Scientist: The target is the acyl-coenzyme A thioesterase THEM4 from Chloroflexota.

Target sequence: MDLNDTTDYQRCFACGQHNPSSLKMTFRTEENTVVSDFRPREEHQGFPGVIHGGIIATALDEGLNRASVLADKPTWTMTGRLDIRYRRYVPYGPLLRVRASLVSRRGRMVQASGKLTLAEDESVVLAEAQGTFMALTPELLDTMMQEYPGMRAFFESEEN

Starting minibinder: SDREELTEARRELRAIMREILRNAGDAGRLQELAEEARRIIARIAAKFGNESLRRYVRILENAMKEAAETGDTDDFVLVLLRVVFMAIMTIKNL

Here is the predicted structure of the unmutated complex.
């Protein structure tokens, strides 16, 4: 796998910059939160003018997963459970914001929470989420590198 | 130029990730690689005033200290890989 062709690594449905269907979310840290401002595209709609609930779940899953970077020992995590409360329909058009926080880390278990809001006015809460995520172990990372050649190539390839 | 500096920083950090993988059992080498990564990230963080990168520097410093005290290279490798990866992605978006 070629690191200069990031389509294989960057095919994440939420943050993948080389996935044409991706939300193309990018993240920053603000105090004790992770934040992404992003704008879903027309193909992310459910009902006309409304962003599909599964797309909202994708955005919140990515944001809550990213909250693990706030831990003292950030590692990759995999979603175990994601609970979403849809408060209001999410319109197509405006810039949206996911803000997520680390709730706790106990061994390999990471708990996080977050909200989807309008970027211009975070008092407009569109959805909320809580989740449980499992931190990778060295054994699981090794297994993934053996079973998923794209993972290995990302870490082992030279830049073009 | 700033663009060239950012491109070079990402290239250097990717090379460091590869060396971390090749040296996963070598505590001394991992400390050297972590310090190299820390210096690059700290330089970019200071120049561009980026809070995420400053935080990654602190995480690296803490991980290096803990690994030196405990001798645990497995957790050290995982934290190094994750943090350097996050730094690369952050720099890409500057």
């Amino acid at each position: 796998m070629d690191l200069n062709d990031t389509t294989d690594y960057q095919r994440c449905f939420a943050c993948g910059q080389h996935n044409p269907s991706s939300l193309k979310m990018t993240f920053r840290t603000e105090e004790n939160t992770v934040v992404s401002d992003f704008r879903p595209r027309e193909e992310h709609q459910g009902f006309p003018g409304v962003i599909h609930g599964g797309i909202i779940a994708t955005a919140l899953d990515e944001g809550l997963n990213r909250a693990s970077v706030l831990a003292d020992k950030p590692t990759w995590t995999m979603t175990g459970r994601l609970d979403i409360r849809y408060r209001r329909y999410v319109p197509y058009g405006p810039l949206l914001r996911v803000r997520a926080s680390l709730v706790s880390r106990r061994g390999r278990m990471v708990q996080a929470s977050g909200k989807l809001t309008l970027a211009e006015d975070e008092s407009v809460v569109l959805a909320e989420a809580q989740g449980t995520f499992m931190a990778l172990t060295p054994e699981l990372l090794d297994t993934m590198m053996q079973e998923y050649p794209g993972m290995r190539a990302f870490f082992e390839s030279e830049e073009n | 130029s700033d663009r060239e500096e950012l491109t070079e920083a990402r290239r250097e950090l990717r090379a460091i990730m590869r060396e971390i993988l090749r040296n996963a059992g070598d505590a001394g080498r991992l400390q050297e690689l972590a310090e190299e990564a820390r210096r690059i990230i700290a330089r970019i963080a200071a120049k561009f005033g980026n809070e995420s990168l400053r935080r990654y520097v602190r995480i690296l410093e803490n991980a290096m200290k803990e690994a030196a005290e405990t001798g645990d290279t497995d957790d050290f490798v995982l934290v190094l890989l994750r943090v350097v990866f996050m730094a690369i992605m952050t720099i890409k978006n500057l």

All structures and binding changes here are computed, not confirmed by measurement.

Is Ser52→Arg predicted to make the binder bind better?

Colleague: No, predicted binding stays about the same. Ser52, in binder helix 3, hydrogen-bonds to target Thr29. Arginine instead forms a salt bridge with target Asp5 as the pose shifts, apparently an even trade. Serine stays.

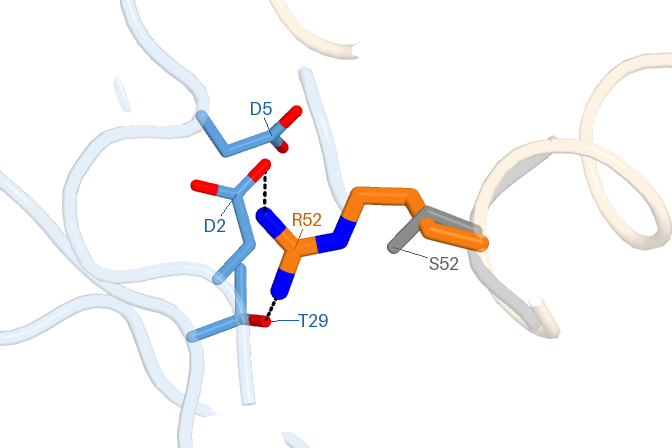
Ser52→Arg, old binder overlaid on the new pose, with the old side chain gray, the new orange, and target Asp5 and Thr29 blue. Here and below, any dashes link polar atoms that lie close in one sampled model; the text follows the consensus of the predictions, so the two can differ.

Scientist: Would Leu81→Lys with Phe85→Tyr be expected to raise or lower binding relative to the baseline, our best design so far?

Colleague: Lower it, most likely. Both original helix 4 residues rest against target Trp76, with Leu81 also meeting target Phe155 and Phe85 meeting Phe154. The mutant cannot be placed reliably. Added polarity may suit this aromatic patch poorly, but neither mutation can be blamed alone.

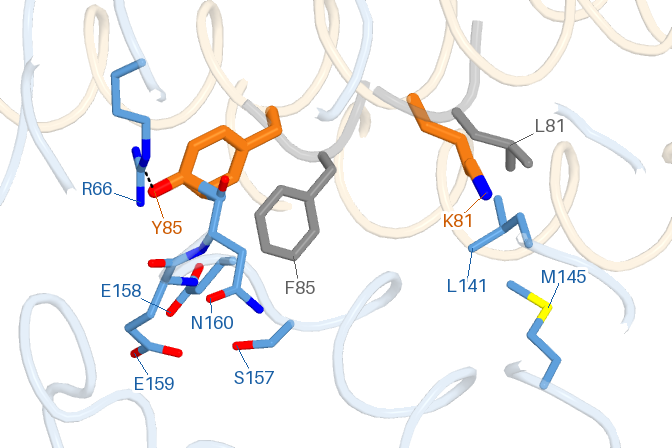
Leu81→Lys and Phe85→Tyr, with target Arg66, Leu141 and Met145.

Scientist: Does Val83→Thr with Met89→Gln weaken or strengthen the modelled association?

Colleague: It strengthens it in the prediction, and both enter the baseline. In helix 4, position 83 still grazes target Pro74, while 89 brushes target Asn160 instead of Gln10. Binder Arg14 gains a salt bridge to target Glu158, but contacts with target Leu141, Met145 and Ser157 are lost. These changes don't clearly explain the gain.

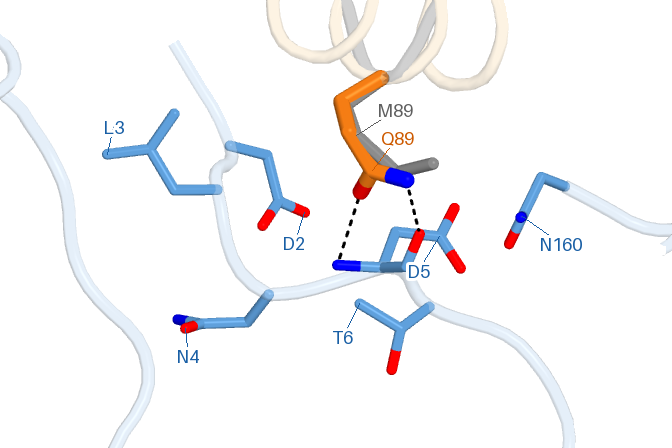
Met89→Gln, old binder overlaid on the new pose, with target Asp5 and Asn160.

Scientist: Can you tell me whether Arg82→Asn damages the interface?

Colleague: Yes, predicted binding suffers greatly. Arg82, in helix 4, lies along target Pro74, Thr75 and Trp76. Asparagine gives no dependable pose, perhaps because it cannot span that loop.

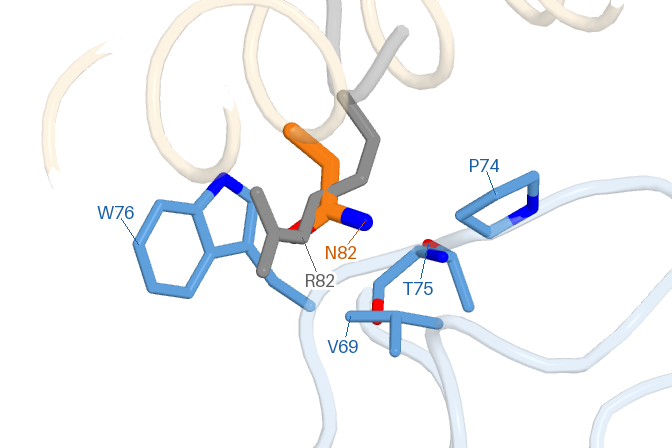
Arg82→Asn, with target Pro74, Thr75 and Trp76.

Scientist: Does Leu81→Glu improve computed binding?

Colleague: No, it is predicted to bind worse. Leucine now lightly touches target Trp76 and Leu141; glutamate grazes Trp76 and Phe155. The pose shifts, and binder Arg14 loses its salt bridge. Charge seems unwelcome in these nonpolar surroundings.

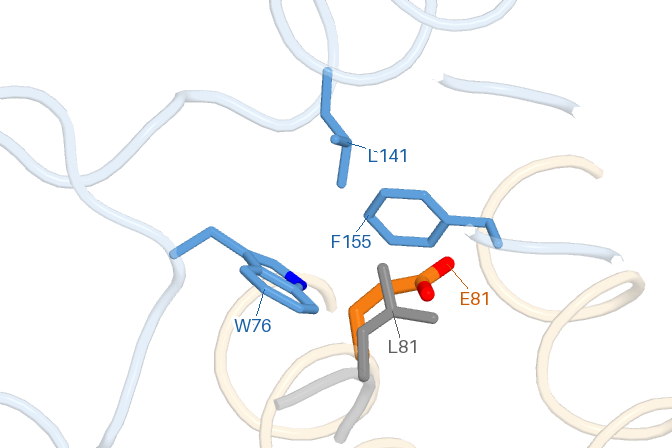
Leu81→Glu, with target Trp76, Leu141 and Phe155.

Scientist: Would Leu21→Gln with Arg82→Gln be expected to raise or lower binding?

Colleague: Lower it sharply, most likely. Leu21, in helix 1, contacts target Phe155, and Arg82 covers the target's Pro74 loop. No trustworthy pose emerges. Losing arginine could be enough, so the effect at 21 is unclear.

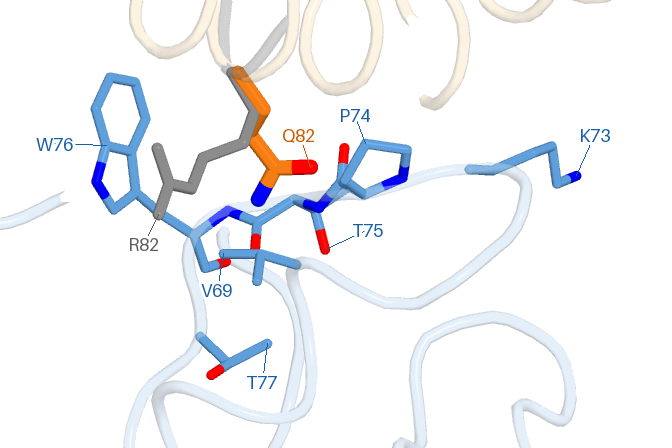
Arg82→Gln, mutant overlaid on the earlier pose, with target Pro74, Thr75 and Trp76.

Scientist: Does Arg82→Leu weaken or strengthen the predicted association?

Colleague: It greatly weakens the modelled association. Arginine's packing along the target loop gives way to an uncertain pose, suggesting that a hydrophobic side chain alone is insufficient.

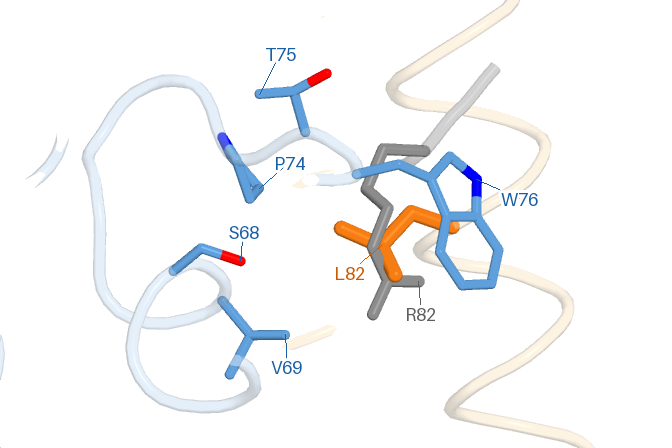
Arg82→Leu, with target Val69, Pro74 and Trp76.

Scientist: Would Met86→Asp damage the interface?

Colleague: Yes, binding is expected to suffer. Met86, in helix 4, nestles against target Val69 and Pro74, whereas aspartate only skims Val69. It is probably too short and polar for this surface.

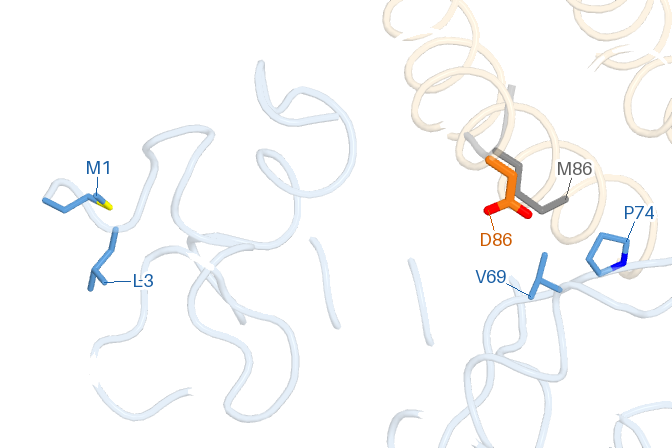
Met86→Asp, with target Val69 and Pro74.

Scientist: Is Met86→Phe with Gln89→Ala expected to bind better?

Colleague: No, predicted binding is far worse. The baseline meets target Val69 and Pro74 through Met86 and brushes Asn160 through Gln89; the mutant has no reliable placement. A rigid ring may fit poorly, though the two effects cannot be separated.

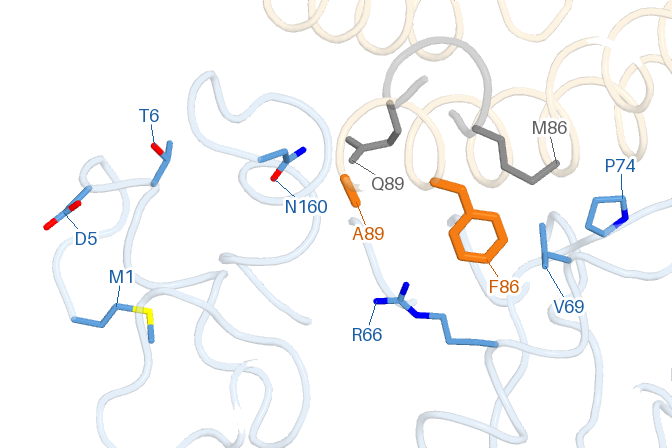
Met86→Phe and Gln89→Ala, with target Val69, Pro74 and Asn160.

Scientist: Relative to the baseline, would Gln89→Trp with Asn93→Tyr be expected to raise or lower binding?

Colleague: Lower it, most likely. Near the end of helix 4, position 89 loses its light touch on target Asn160, and 93 has no lasting contact either way. Binder Leu21 regains target Met145, but binder Arg14 loses its salt bridge. Neither new ring finds a steady partner.

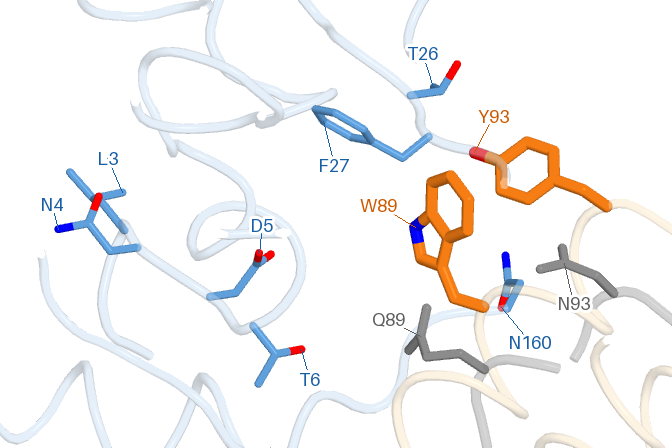
Gln89→Trp and Asn93→Tyr, with target Thr26 and Asn160.

Scientist: Does Leu78→Met weaken or strengthen the modelled association?

Colleague: It strengthens it greatly in the prediction and joins the baseline. This helix 4 position keeps its contacts with target Leu136, Thr137 and Pro138 and adds Leu141, plausibly because methionine is longer and more flexible. Binder Leu21 also regains target Met145, and binder Val77 meets Pro138.

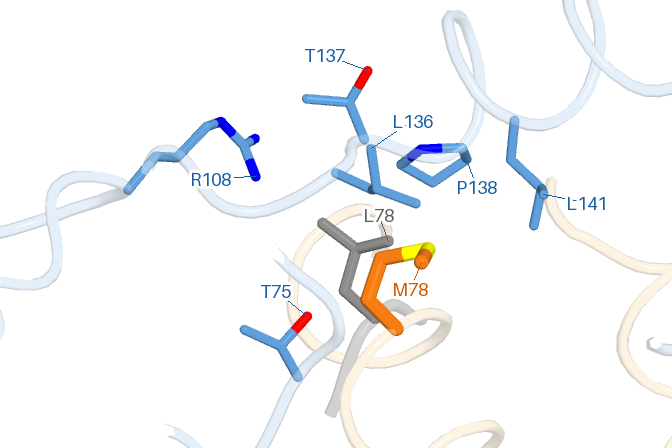
Leu78→Met, with target Leu136, Thr137, Pro138 and Leu141.

Scientist: Can you tell me whether Asp75→Glu damages the interface?

Colleague: No, predicted binding holds. Either acid at this helix 4 position forms salt bridges with target Lys73 and Arg105, so extra length seems to add little. Aspartate stays.

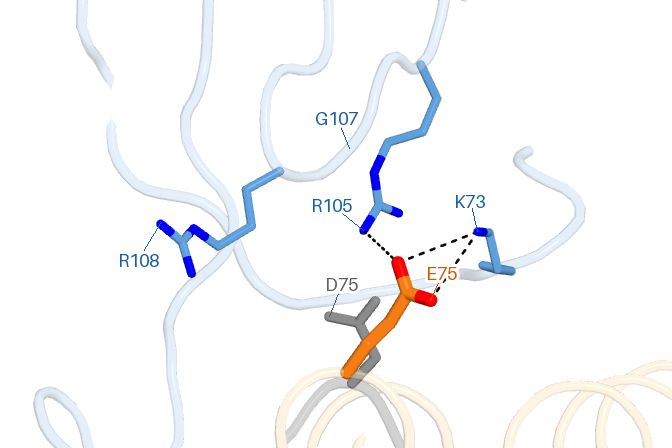
Asp75→Glu, with target Lys73 and Arg105.

Scientist: Is Val77→Leu expected to improve binding?

Colleague: Yes, predicted binding goes up, making this the baseline. Both side chains reach from helix 4 to target Pro138. The larger leucine may cover its ring better, although it gains no new partner.

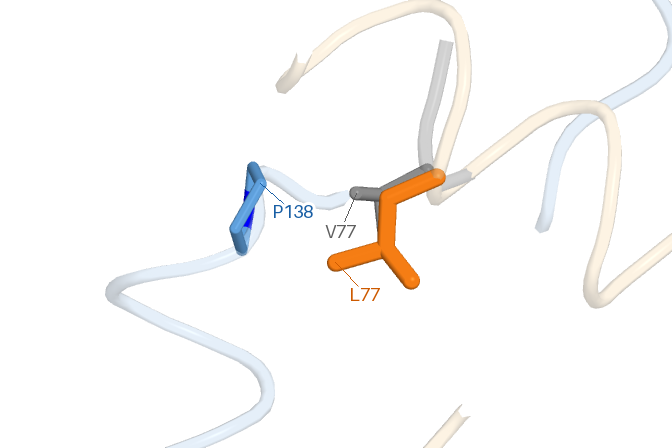
Val77→Leu, with target Pro138.

Scientist: Would Arg82→Ile be expected to raise or lower binding?

Colleague: Lower it substantially, most likely. Arginine still lines target Pro74, Thr75 and Trp76, while isoleucine leaves the pose unresolved. Like the other replacements, it lacks arginine's reach and charge, either of which could matter.

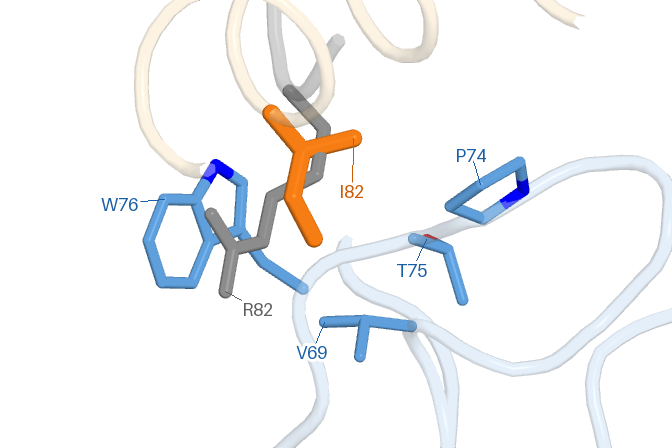
Arg82→Ile, with target Pro74, Thr75 and Trp76.

Scientist: Does Asp74→Tyr weaken or strengthen the computed association?

Colleague: It is predicted to weaken it greatly. Asp74, in helix 4, touches target Pro138 and sits near the similarly charged Glu139. Tyrosine contacts both, adds target Thr137 and hydrogen-bonds to Glu139. That looks favorable, so the contacts don't explain the loss.

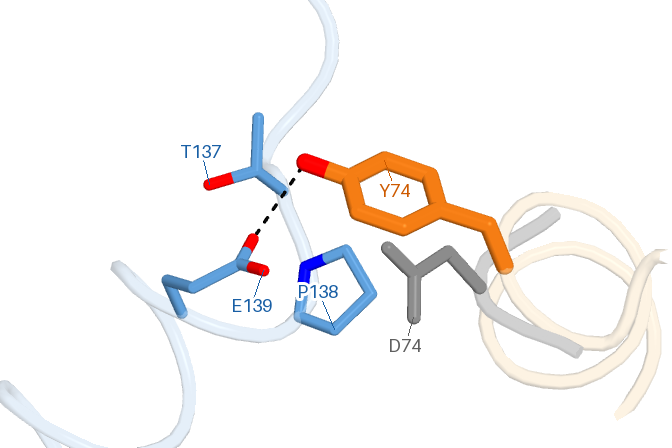
Asp74→Tyr, with target Thr137, Pro138 and Glu139.

Scientist: Would Arg18→Phe damage the interface?

Colleague: Yes, binding is predicted to suffer. Arg18, in helix 1, lies against target Glu156. Phenylalanine keeps that contact and adds target Phe155, but binder Leu21 loses both Phe155 and Met145. The ring may displace its neighbor's packing.

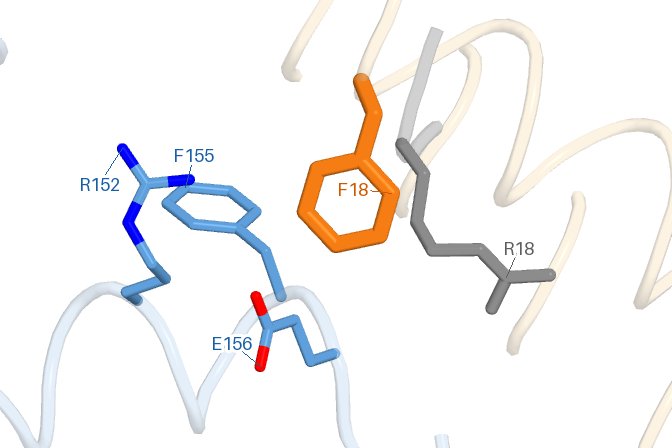
Arg18→Phe, with target Phe155 and Glu156.

Scientist: Is Leu21→Lys with Phe85→Val predicted to bind better?

Colleague: No, it is expected to bind worse. Lysine keeps target Met145 and forms a salt bridge with Asp142, but loses Phe155 and Glu156. Valine retains target Trp76 while giving up Phe154, Phe155 and Asn160. Lost packing probably outweighs the gains, though neither mutation is isolated.

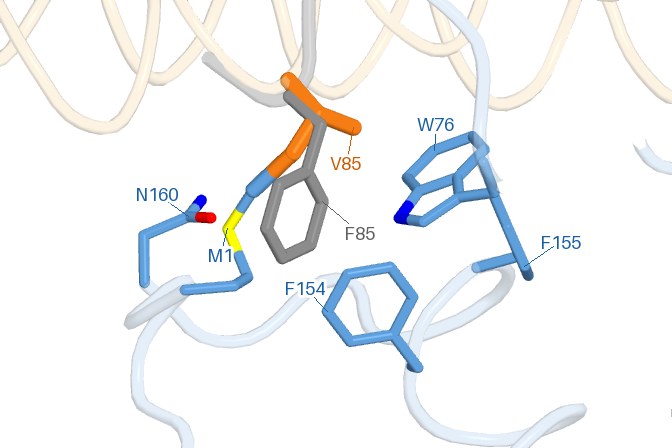
Phe85→Val, with target Trp76, Phe154, Phe155 and Asn160.

Scientist: Which design comes out best overall?

Colleague: The one carrying Val77→Leu, Leu78→Met, Val83→Thr and Met89→Gln. It is predicted to bind far better than the start, with a confidently modelled interface.

Final sequence: SDREELTEARRELRAIMREILRNAGDAGRLQELAEEARRIIARIAAKFGNESLRRYVRILENAMKEAAETGDTDDFLMVLLRTVFMAIQTIKNL

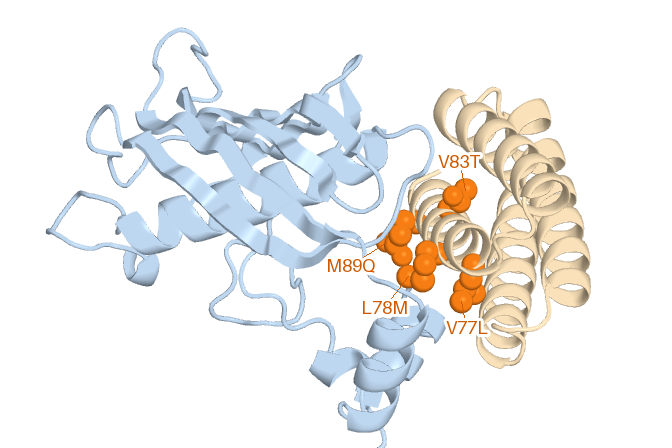
The final complex, target pale blue and binder pale orange, with side chains changed from the start as orange spheres.

Scientist: What does this target want from a binder?

Colleague: The predictions favor an interface carried mainly by binder helix 4. They favor arginine at 82 along target Pro74 to Trp76, methionine at 78 reaching target Leu141, and leucine at 77 against target Pro138. Either acid works at 75, opposite target Lys73. Binder Thr83 and Gln89 are supported only as a pair.

They also favor keeping nonpolar side chains at binder 81 and 86. Binder Leu21 and Phe85 appear suited to the patch around target Phe155, though that evidence comes from double mutants. The changes to avoid are replacing Arg82, putting acids at 81 or 86, and introducing the aromatic residues tried at 18, 74, or 89 and 93 together. Extra contacts alone do not guarantee better predicted binding.